Scientist: The target is ribonuclease VapC from an unclassified Brevundimonas: MFLLDTNAISEPKRARPDPVVVRWLNDQLLSDLYLSVITVGELRRGIVRLEPSRRRDDLDYWLAELILRFDERILPIDLGVTERWASLAEAQRAAGQASEMADEMIAATAHVHGLTIVTRNTRHFEHTGCRVLSPWSA

The starting nanobody, numbered sequentially, is: QVQLQESGGGLVQPGGSLRLSCAASGSDFGWDTVGWYRQAPGKQREPVAISQGFFQPEYAEPVKGRFTISRDNAQNKVYLQMNSLKPEDTAVYYCWLREFGSPSSSWGQGTQVTVSS

Colleague: All structures and binding effects here are computed predictions, not measurements.

Scientist: What does D28E+G101Q do, in the binder's CDR1 and CDR3 loops?

Colleague: Predicted binding is weaker. Neither the starting design nor this mutant settles into a reliable pose, so contacts can't explain why.

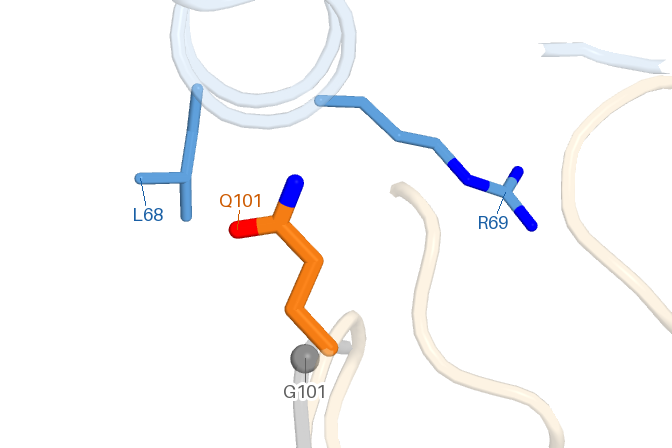
G101Q near target L68 and R69, with the parent overlaid on the mutant's pose, the old side chain gray, the new orange and target residues blue. Throughout, dashed lines are the polar contacts of just the one model drawn; the text counts only contacts that most of the models share.

Scientist: And F100L, in CDR3?

Colleague: The predicted effect is negative. Leucine replaces an aromatic ring, but both poses are uncertain. The starting design remains the parent.

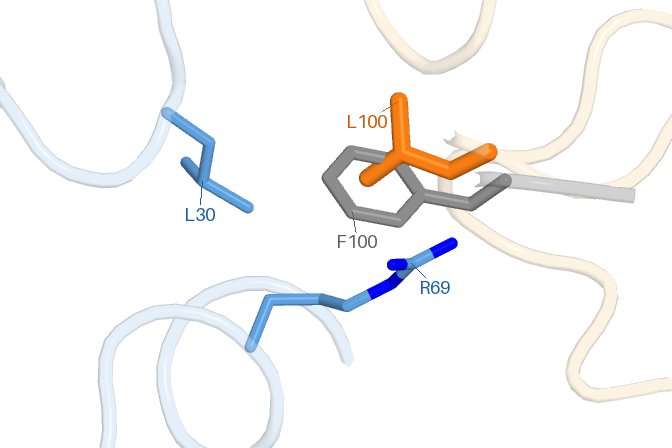
F100L near target L30 and R69, with the parent overlaid on the mutant's pose.

Scientist: What about G53A+S104R, in CDR2 and CDR3?

Colleague: Predicted binding is stronger, making this the new parent. A credible pose appears: binder A53 makes a backbone hydrogen bond to target R69, while binder R104 forms a salt bridge with target D58, despite the target's positive R54 nearby. Either swap could be responsible.

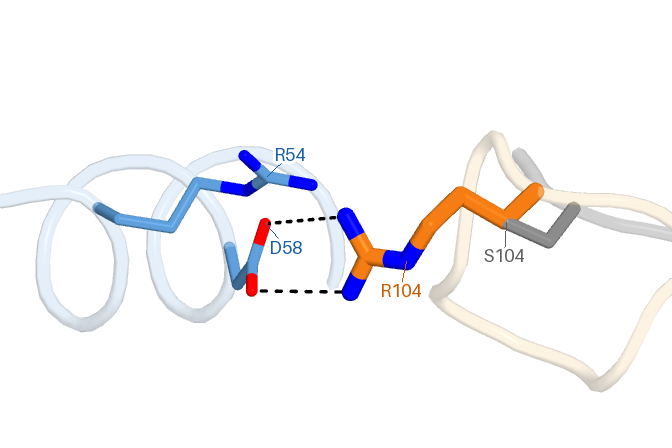
S104R with target R54 and D58.

Scientist: How does G30Y fare, in CDR1?

Colleague: It weakens predicted binding and is dropped. The glycine grazes target N26, and with tyrosine the pose becomes uncertain. The loop may need glycine's small size or backbone freedom.

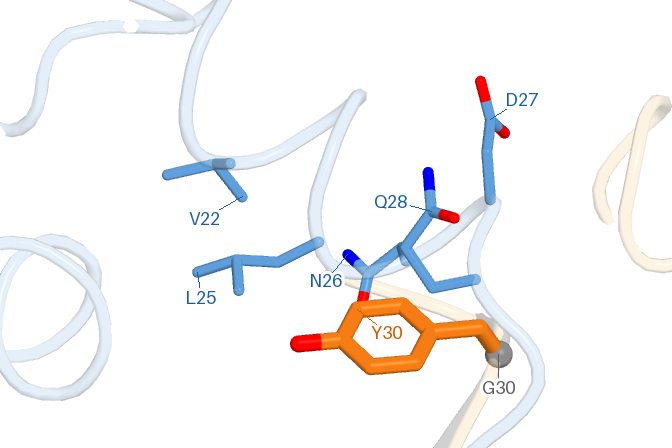
G30Y overlaid on the parent's pose, with target V22, L25, N26, D27 and Q28.

Scientist: What comes of F100L+G101E, in CDR3?

Colleague: Much weaker predicted binding. The parent's F100 nestles against the target's helical W62, E65, L66 and R69, and its G101 makes a backbone hydrogen bond to E65. The mutant has no dependable pose. Losing the ring or placing an acid near E65 could each hurt.

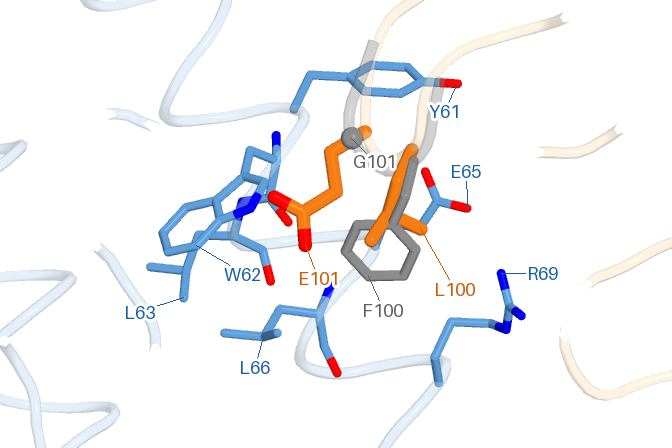
F100L+G101E overlaid on the parent's pose, with target Y61, W62, L63, E65, L66 and R69.

Scientist: And F100I alone?

Colleague: The predicted effect is strongly negative, with no trustworthy pose. Isoleucine is still hydrophobic, which suggests that the patch around target W62 and L66 needs the reach or flat face of phenylalanine.

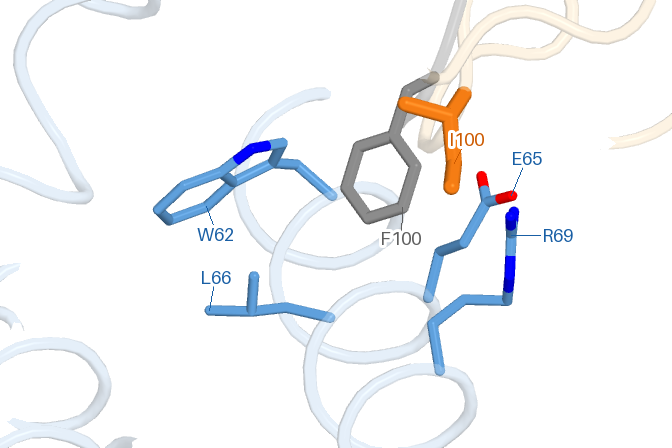
F100I overlaid on the parent's pose, with target W62, E65, L66 and R69.

Scientist: What about T33D+F55Y, in CDR1 and CDR2?

Colleague: The predicted effect is positive, and both swaps carry forward. Binder T33 has no consistent contact, whereas D33 forms a salt bridge with target R69, though near the target's negative E65. Binder Y55 only brushes R69, where F55 rested against it, and A53 loses its hydrogen bond. The new charge pair may outweigh those costs, but neither swap is isolated.

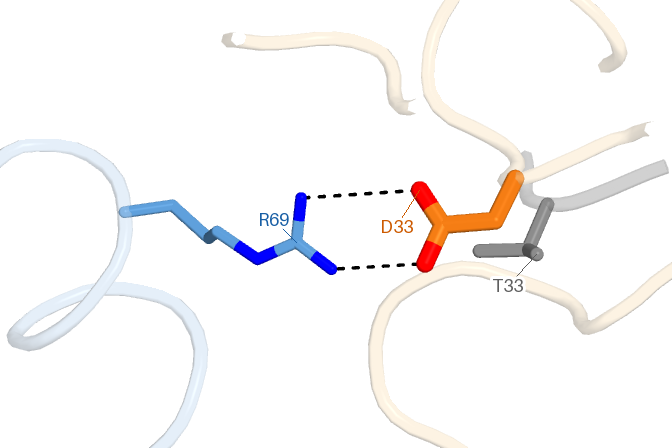
T33D with target R69.

Scientist: What does P103E do, in CDR3?

Colleague: Predicted binding is far weaker. The parent's proline lies against target Y61, and with glutamate the pose is unreliable. Proline both stiffens a loop and offers a nonpolar ring to aromatic neighbors, and either role could matter.

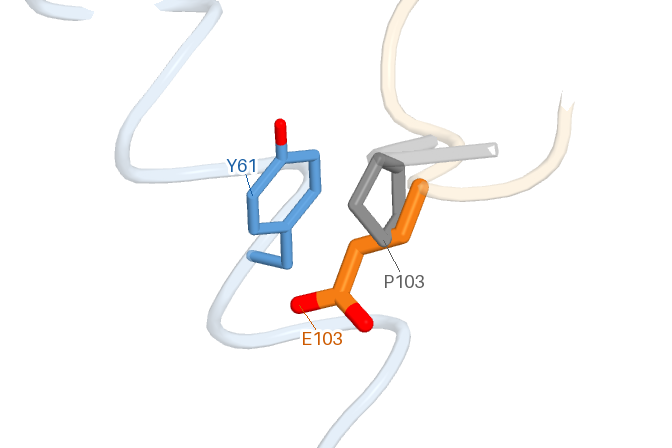
P103E with target Y61.

Scientist: And F54E+P103T, in CDR2 and CDR3?

Colleague: The pair has a large negative predicted effect. Binder F54 sits against target L30 and R73, and binder P103 against target Y61, but the mutant can't be placed with confidence. Trading both rings for polar groups probably costs packing, though their shares can't be separated.

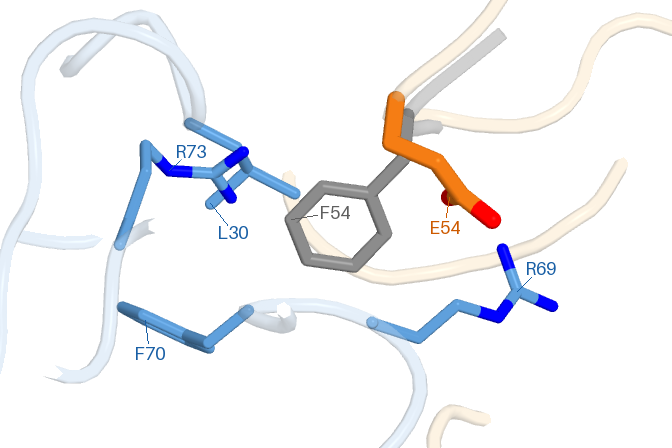
F54E overlaid on the parent's pose, with target L30, R69, F70 and R73.

Scientist: How about G30E, in CDR1?

Colleague: Binding is predicted to be much weaker, so the parent stays. Glycine's light contact with target N26 gives way to an uncertain pose. Since an aromatic and an acid both do worse, this position probably favors glycine itself.

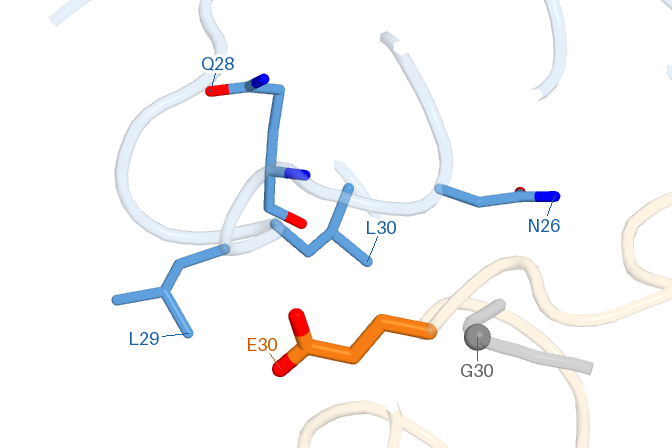
G30E with target N26, Q28, L29 and L30.

Scientist: And D28L, in the same loop?

Colleague: Predicted binding is much stronger, and this becomes the parent. Aspartate only skims target V22 and N26, while leucine fits against target P12, V22, L25 and N26, a largely nonpolar helical surface. Its neighbors engage too: binder F29 and G30 gain backbone hydrogen bonds to N26, and binder W31 settles against L25. Leucine seems to anchor the whole loop.

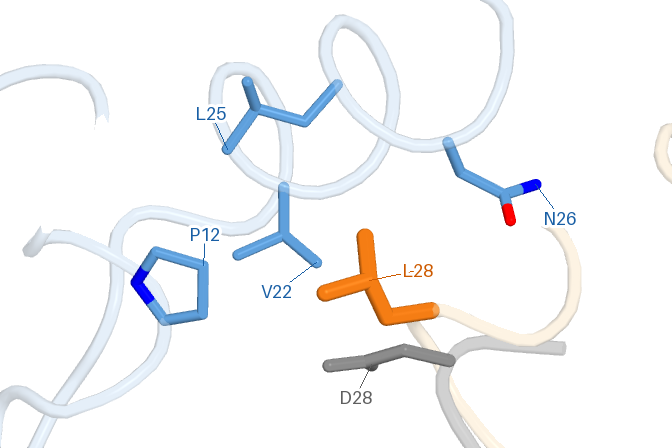
D28L with target P12, V22, L25 and N26.

Scientist: What happens with F100N, in CDR3?

Colleague: It makes predicted binding far weaker. Small, polar asparagine replaces the ring lying against target W62, E65, L66 and R69, and no reliable pose remains. Together with the leucine and isoleucine mutants, that points to a need for a broad aromatic surface.

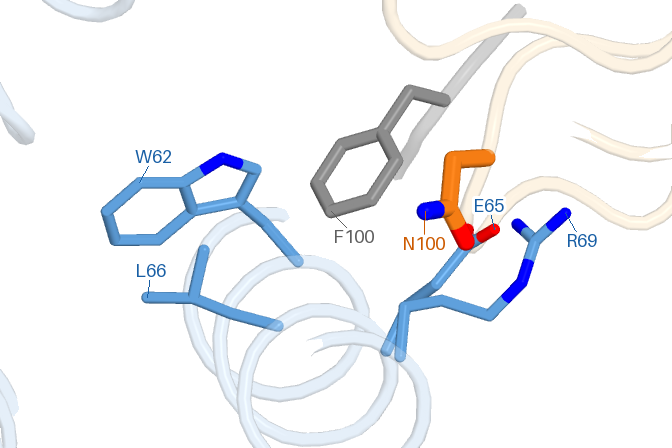
F100N overlaid on the parent's pose, with target W62, E65, L66 and R69.

Scientist: And L28G+Y55F, in CDR1 and CDR2?

Colleague: The predicted effect is sharply negative. Glycine gives up leucine's packing, keeping only faint contact with target V22 and N26. At binder position 55, the parent's tyrosine now rests against target R69, and so does phenylalanine. Losing leucine is therefore the likelier cause, though it isn't isolated.

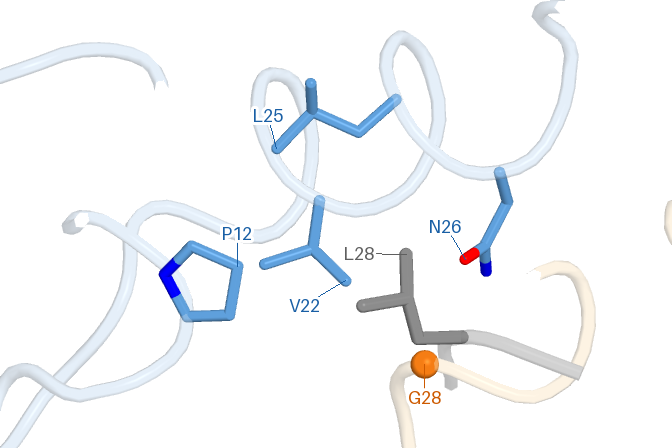
L28G with target P12, V22, L25 and N26.

Scientist: What does G101Y do, in CDR3?

Colleague: Predicted binding is much weaker. Tyrosine hydrogen-bonds to the backbone of target I9, contacts target P12, K13 and W62, and makes a backbone hydrogen bond to K13. But glycine's bond to target E65 disappears, as do binder Y55's packing against target R69 and the backbone hydrogen bond from binder framework N73 to target N26. Binder D33 does escape E65's like charge. The bulky ring may shift the binder, costing more than its new contacts repay.

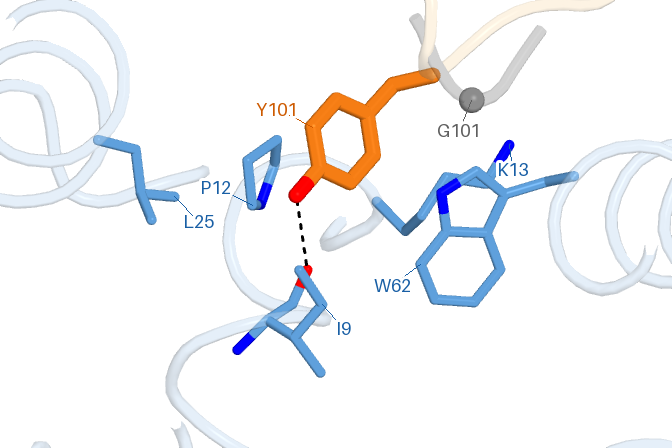
G101Y with target I9, P12, K13, L25 and W62, the parent overlaid on the mutant's pose.

Scientist: How about L28I+S102N, in CDR1 and CDR3?

Colleague: A strongly negative predicted effect leaves the parent in place. Isoleucine loses leucine's packing and merely grazes target N26. Binder position 102 stays marginal to target Y61 and E65 either way. Binder R104 regains a salt bridge with target D58 that the parent lacks, without rescuing the mutant. Isoleucine's branching near the backbone may fit poorly, though S102N could contribute.

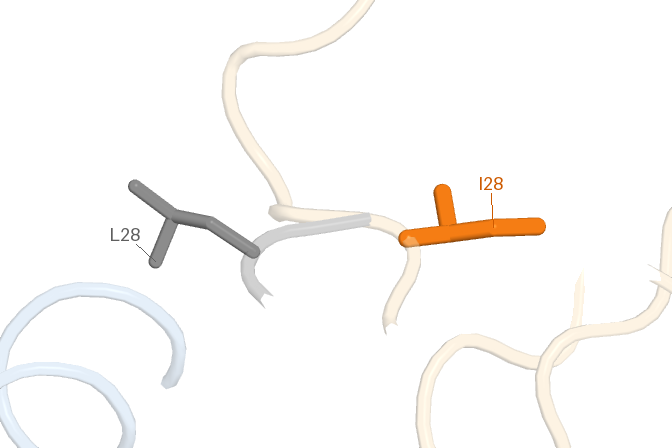
L28I, with the parent overlaid on the mutant's pose and no target residue close enough to draw.

Scientist: And Q52K, in CDR2?

Colleague: Predicted binding is stronger, and the swap is kept. Glutamine lightly touches target R69, while lysine has no lasting target contact. Binder Y55 gains a hydrogen bond to R69 as binder D33 loses its salt bridge there. The benefit may be indirect, and the contacts don't fully explain it.

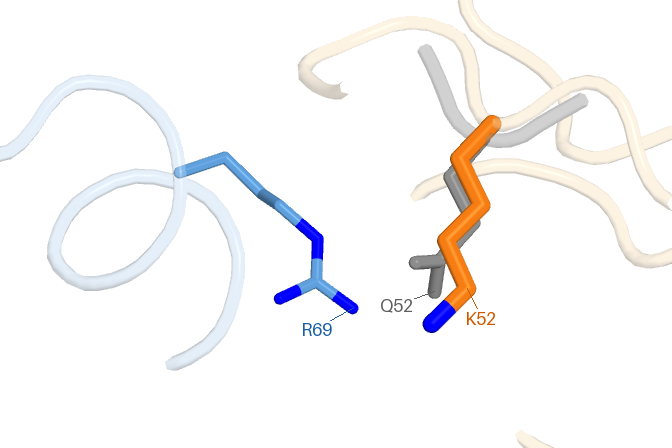
Q52K with target R69.

Scientist: Which design comes out best overall?

Colleague: The one carrying D28L+T33D+Q52K+G53A+F55Y+S104R, with a confidently modelled interface and far stronger predicted binding than the start: QVQLQESGGGLVQPGGSLRLSCAASGSLFGWDDVGWYRQAPGKQREPVAISKAFYQPEYAEPVKGRFTISRDNAQNKVYLQMNSLKPEDTAVYYCWLREFGSPRSSWGQGTQVTVSS

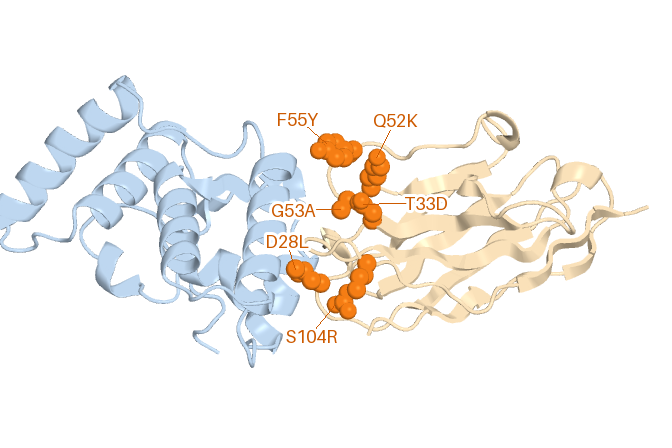
The final complex, with the target pale blue, the binder pale orange and side chains that differ from the start as orange spheres.

Scientist: So what does this target want from a binder?

Colleague: The predictions favor well-fitted nonpolar side chains against its helices. In CDR1, that means leucine at 28 against target P12, V22 and L25, with the binder's F29 and G30 making backbone hydrogen bonds to target N26. Binder W31, never swapped, lies against target I9, L25, L30, L33 and F70.

In CDR2, the favored design has aromatic rings: F54 against target L30, R69 and F70, and Y55 both touching and hydrogen-bonding to R69. In CDR3, the predictions favor phenylalanine at 100 by target W62 and L66, glycine at 101 bonded to target E65, and proline at 103 against target Y61. Binder R98, also never swapped, forms a salt bridge with E65. The salt bridges from binder D33 and R104 are absent in the best design, so they appear dispensable.

The predictions argue against adding side chains at binder 30 or 101, replacing packing rings with polar groups, or treating hydrophobic residues as interchangeable at 100 and probably 28.